# Interface edits in an antibody Fv modelled against human Protocadherin Fat 4

Target, a cadherin domain of human Protocadherin Fat 4: LQAIESVNVVENWQAGHSIFQAKAVDPDEGVNGMVLYSLKQNPKNLFAINEKNGTISLLGPLDVHAGSYQIEILASDMGVPQLSSSVILTVYVHDVNDNSPVF

Starting Fv: VH: QVQLVQSGAEVKKPGASVKVSCKASGYTSTNYFMHWVRQAPGQGLEWMGRIDDSKGYTKYAPRLQDRVTMTRDTSTSTVYMELSSLRSEDTAVYYCARSTDVDDDEYQPMLYWGQGTTVTVSS VL: DVVMTQSPLSLPVTLGQPASISCKSSQSLLDNLGNNLLNWFQQRPGQSPRRLIYKASNRQSGVPDRFSGSGSGTDFTLKISRVEAEDVGVYYCMQDLFDPITFGQGTRLEIK

The starting light chain (LC) lay along target residues N12 to I19, mostly a loop, and paired its backbone with those of N12 and Q14. The heavy chain (HC) covered target A15, G16 and a neighboring surface that included N45, N50 and L59. The structures and binding outcomes described here were all computed, not measured.

Binder residues carry an HC or LC prefix, and unprefixed residues belong to the target. Numbering is sequential along each chain. Each candidate was compared with the template, the best design at that point.

## HC K55Q + LC N32L

HC K55Q + LC N32L scored level with the template and was not kept. HC Q55 replaced packing against N45 with a hydrogen bond to its backbone. LC L32 made the opposite trade at I19, while LC D31 lost contact with H17. These gains and losses may have offset one another.

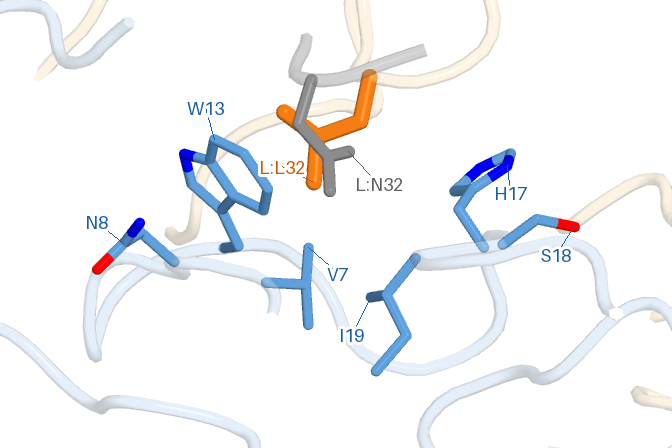
LC N32L, with the old side chain in gray, the new one in orange, and target residues including W13 and I19 in blue. The close-ups each come from a single predicted structure, whose polar contacts are dashed; the text counts only contacts that most of the models share.

## LC N32Y + LC L97M + LC I101L

LC N32Y + LC L97M + LC I101L was predicted to impair binding and was dropped. The original residues had engaged W13, Q14, H17 and I19. The candidate could not be placed reliably on the target, so its contacts offered no explanation.

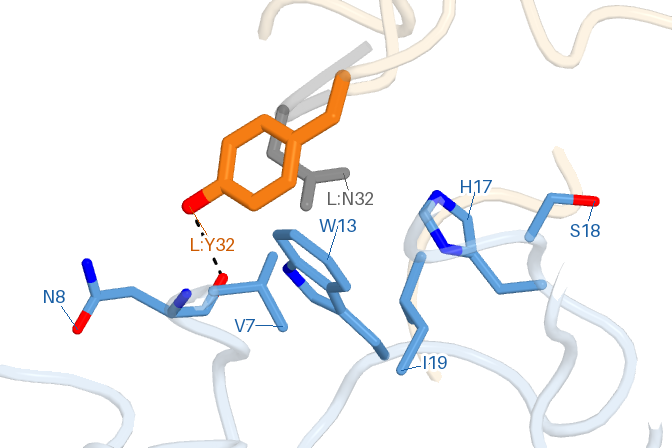
LC N32Y beside target W13, H17 and I19.

## LC D31H + LC L37H

LC D31H + LC L37H scored below the template and was discarded. Both original residues had rested against H17, with LC D31 also forming a hydrogen bond. Two added imidazole rings may have fitted poorly around that histidine, but the modelled placement was too uncertain to tell.

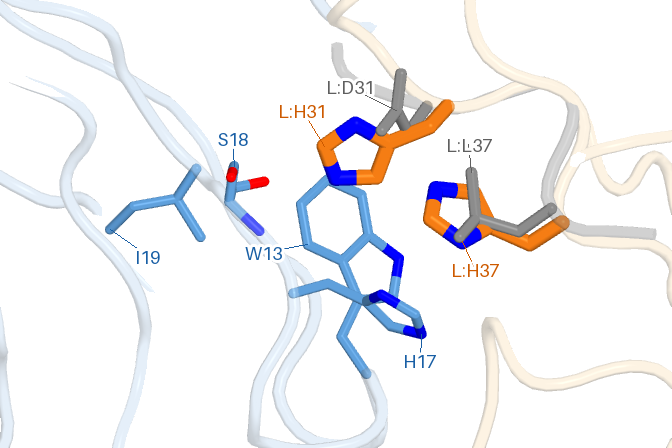
LC D31H + LC L37H near target W13, H17 and S18.

## HC M110L

HC M110L was predicted to improve binding, and this candidate became the template. Neither side chain made steady target contact from this CDR-H3 position. Elsewhere, HC F33 lost contact with G16, and HC D105 lost its hydrogen bond to N50. The contacts did not explain the gain, although an indirect effect on loop shape was possible.

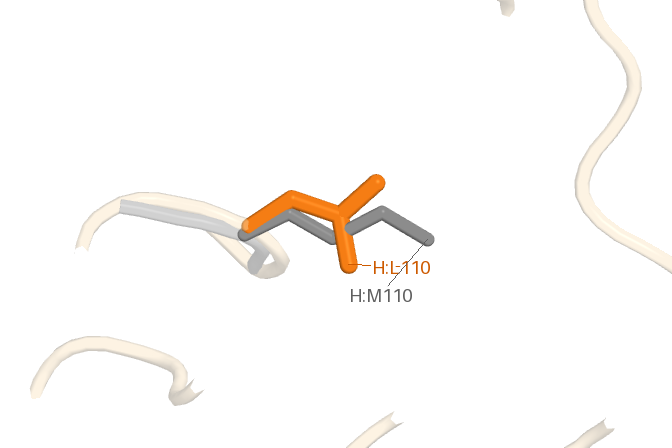
HC M110L, with no target residue close enough to be drawn.

## HC D103L + LC L33F + LC I101V

HC D103L + LC L33F + LC I101V left predicted binding about the same and was not adopted. HC L103 added nonpolar contact with A48 and I49, and LC F33 extended to F20 and Q21. However, the shorter LC V101 only grazed Q14, and LC D31 and LC L97 lost contact with H17, possibly cancelling those additions.

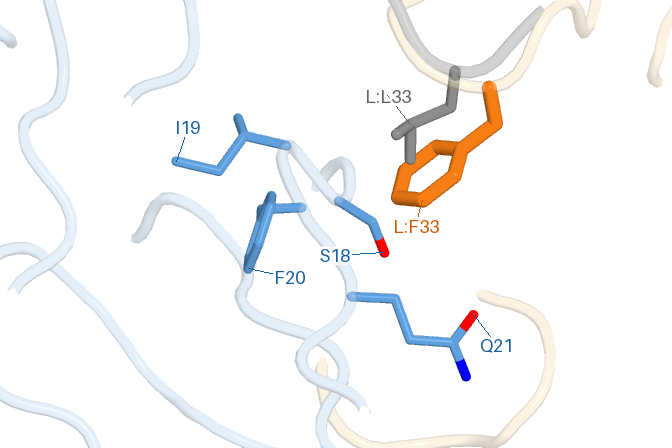
LC L33F alongside target S18, I19, F20 and Q21.

## LC F98W + LC I101T

LC F98W + LC I101T scored slightly above the template and replaced it. LC F98 had contacted W13, whereas the larger LC W98 also reached V10 and N12 and hydrogen-bonded to Q14 through its backbone. LC T101 exchanged packing against Q14 for a hydrogen bond, a natural pairing of hydroxyl and amide. H17 gained HC Y107 and HC P109 as partners but lost LC D31 and LC L97. Neither edit could be credited alone.

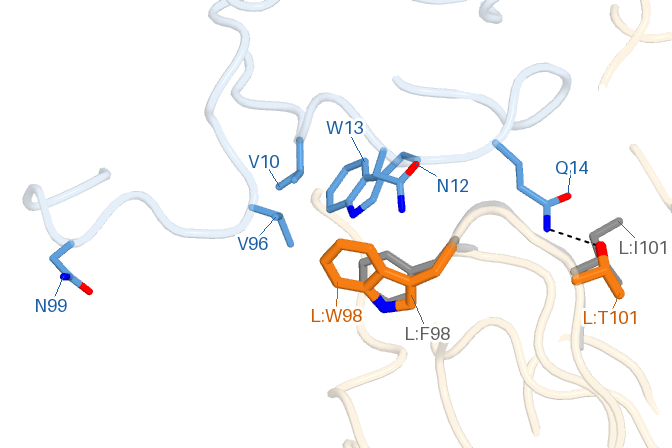
LC F98W + LC I101T with target V10, N12, W13 and Q14.

## HC D52L

With HC D52L, the candidate roughly matched the template, which was retained. The aspartate had only brushed L59, whereas leucine settled against it, as did HC K55 and HC Y57. This closer hydrophobic match brought no clear predicted benefit by itself.

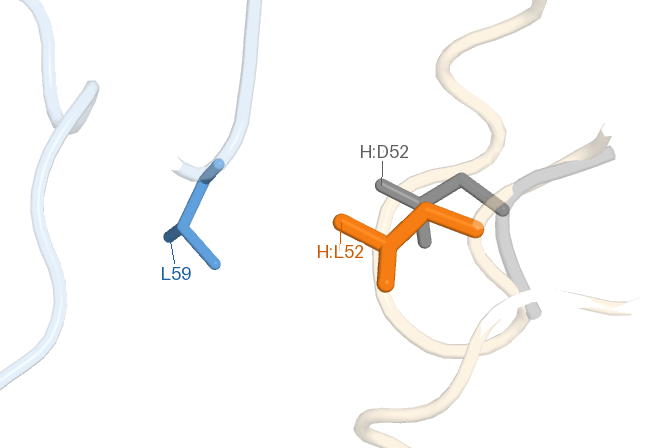
HC D52L next to target L59.

## HC D103L + LC W98L + LC T101V

HC D103L + LC W98L + LC T101V scored on a par with the template and was set aside. HC L103 gained contact with A48. LC L98 stayed against N12 and W13 but gave up V10, and both LC positions lost their hydrogen bonds to Q14. New packing may have compensated for those losses.

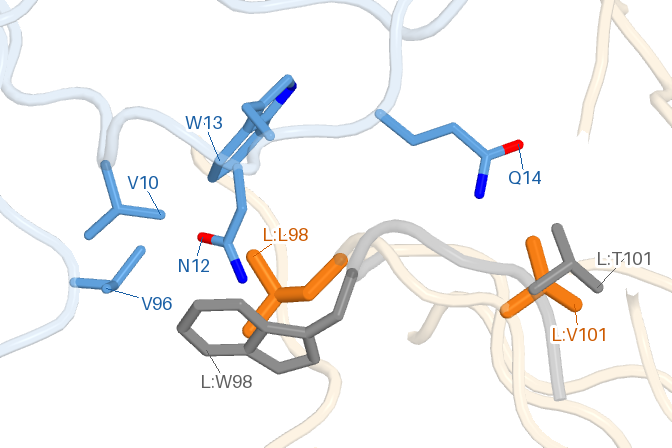
LC W98L + LC T101V near target N12, W13 and Q14.

## HC D52L + HC D103L + LC W98L

HC D52L + HC D103L + LC W98L was predicted to improve binding slightly, and all three edits entered the template. HC L52 lay against L59, and HC L103 reached A48 and I49 while keeping its backbone hydrogen bond to N50. LC L98 again held N12 and W13 but lost V10 and the bond to Q14.

Unlike the preceding candidate, this one carried HC L52 and retained LC T101. Either feature, or both together, could have accounted for the small gain.

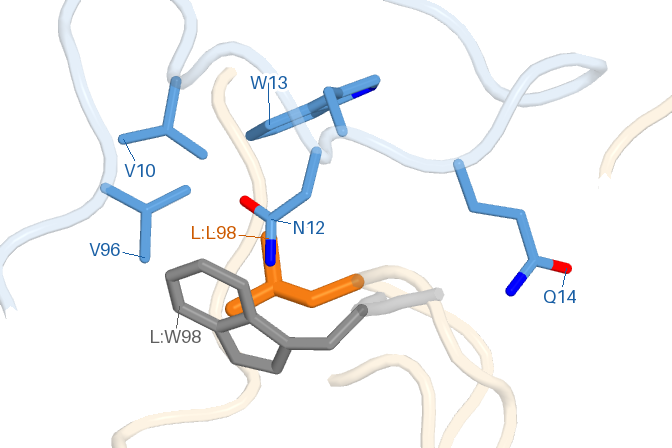
LC W98L beside target V10, N12 and W13.

## HC K55R

HC K55R made little difference to predicted binding and was not kept. Lysine had skimmed N45 and L59, while arginine hydrogen-bonded to the N45 backbone. Glutamine had made a similar bond in another neutral candidate, suggesting that this interaction added little.

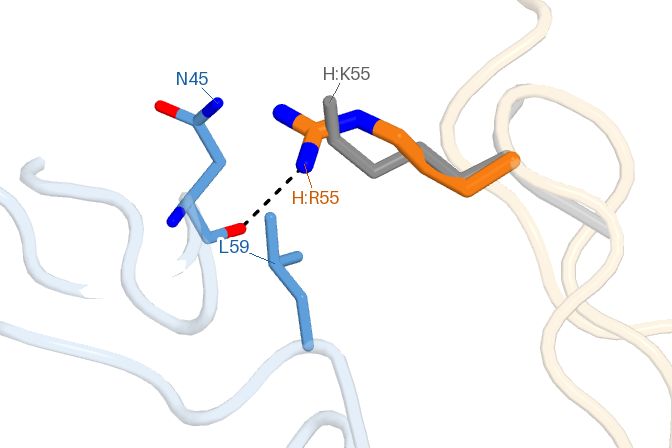
HC K55R with target N45 and L59.

## HC R50T

The HC R50T candidate scored about the same as the template and was not carried forward. Arginine had made only marginal contact with Q14 and A15, and threonine made no steady contact. Although other contacts shifted, the long, charged side chain appeared dispensable.

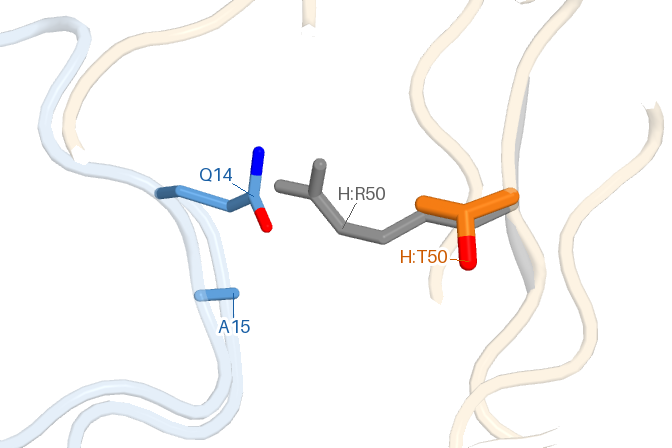
HC R50T near target Q14 and A15.

## HC L52M + LC N32T + LC L97M

HC L52M + LC N32T + LC L97M scored slightly above the template and took its place. HC M52 preserved contact with L59, and LC M97 preserved both W13 packing and backbone pairing with Q14. LC N32 had contacted V7 and W13 and bonded to the I19 backbone, whereas LC T32 merely grazed I19. The flexible methionines may have fitted more comfortably, but the contacts did not account for the gain.

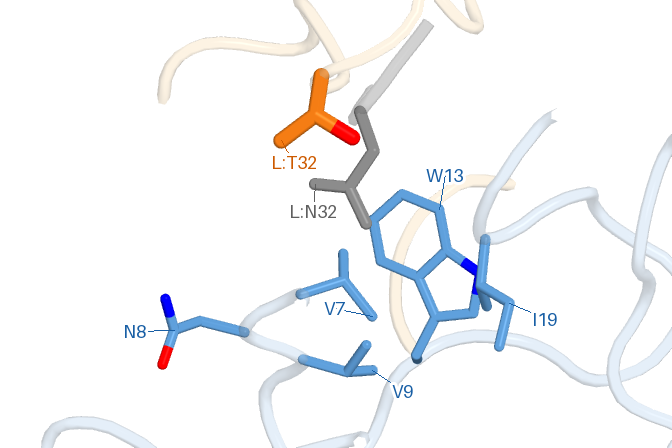
LC N32T among target V7, W13 and I19.

## HC F33Y

Predicted binding was essentially unchanged by HC F33Y, so the template stood. The ring stayed against A15 and G16, and the added hydroxyl formed hydrogen bonds to the backbones of G16 and L59. These bonds may only have repaid the cost of stripping water from the polar groups.

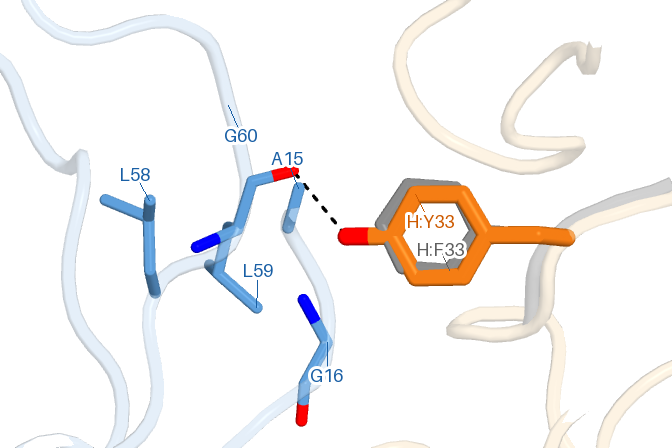
HC F33Y beside target A15, G16 and L59.

## HC K55E + LC D96L + LC L98H

HC K55E + LC D96L + LC L98H scored far below the template and was rejected. The HC edit removed a contact with L59. LC L96 retained a backbone hydrogen bond to H17, but lost the aspartate's side-chain bond and packing there, along with its backbone bond to Q14. LC H98 gained a hydrogen bond to N12 but no longer lay against W13. Several losses probably contributed, and their shares could not be separated.

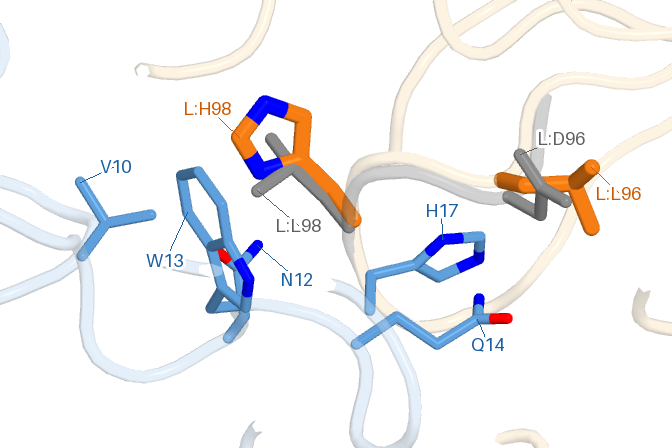
LC D96L + LC L98H with target N12, W13, Q14 and H17.

## LC M97F + LC L98H

LC M97F + LC L98H was predicted to impair binding and was not retained. LC F97 kept the methionine's contacts with W13 and Q14. LC H98 made only faint contact with N12, W13 and Q14, where leucine had sat against the first two. Both candidates carrying this histidine scored below the template, suggesting a preference for a hydrophobic residue, although the edit was never tested alone.

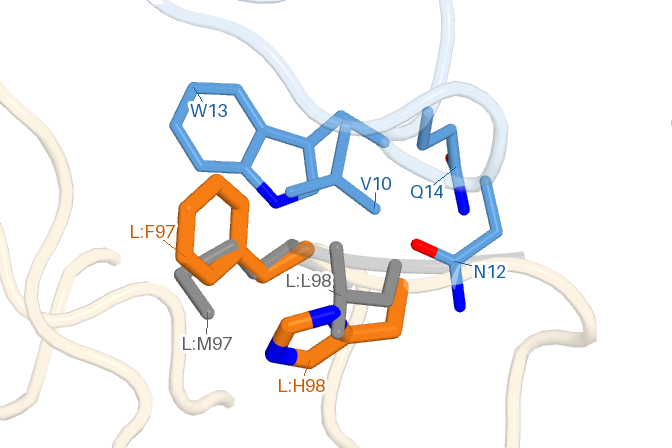
LC M97F + LC L98H near target N12, W13 and Q14.

## The best design and what the predictions favored

Best design: VH: QVQLVQSGAEVKKPGASVKVSCKASGYTSTNYFMHWVRQAPGQGLEWMGRIMDSKGYTKYAPRLQDRVTMTRDTSTSTVYMELSSLRSEDTAVYYCARSTDVLDDEYQPLLYWGQGTTVTVSS VL: DVVMTQSPLSLPVTLGQPASISCKSSQSLLDTLGNNLLNWFQQRPGQSPRRLIYKASNRQSGVPDRFSGSGSGTDFTLKISRVEAEDVGVYYCMQDMLDPTTFGQGTRLEIK

This design carried HC D52M + HC D103L + HC M110L + LC N32T + LC L97M + LC F98L + LC I101T. It scored far above the starting Fv, and its interface was predicted with moderate confidence.

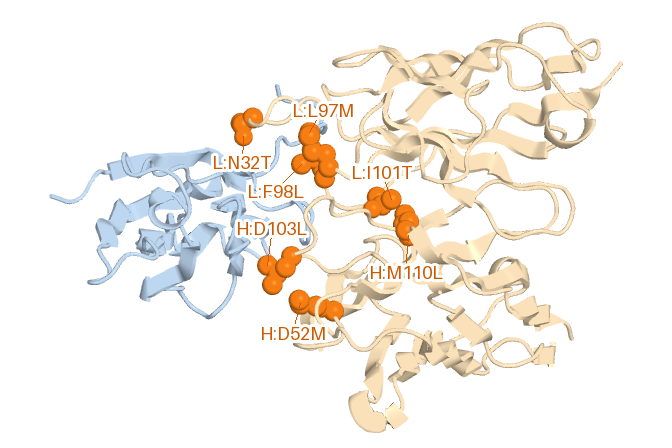
The final complex, with the target in pale blue, the binder in pale orange, and side chains that differ from the start as orange spheres.

The predictions favored a CDR-L3 that followed the target's N12 to H17 loop, with backbone pairing from LC positions 97 and 99. Leucine or methionine at LC 97 and a hydrophobic residue at LC 98 (leucine, phenylalanine or tryptophan) suited W13. Small polar side chains, LC D96 and LC T101, supplied hydrogen bonds to H17 and Q14, respectively.

On the heavy chain, the favored arrangement placed an aromatic ring at HC 33 over A15 and G16, leucine or methionine at HC 52 against L59, and leucine at HC 103 against A48. HC Y57 covered L59 to P61, and HC Y107 covered G16 and H17. Leucine at HC 110, despite lacking steady target contact, gave the only predicted gain traceable to a single edit.

Extra hydrogen bonds from HC 33 or HC 55 offered no clear advantage. With the caution that these edits came in groups, the predictions argued against paired histidines at LC 31 and LC 37, against combining LC Y32 with LC L101, and against giving up the LC D96 bond to H17 or the hydrophobic contact between LC 98 and W13.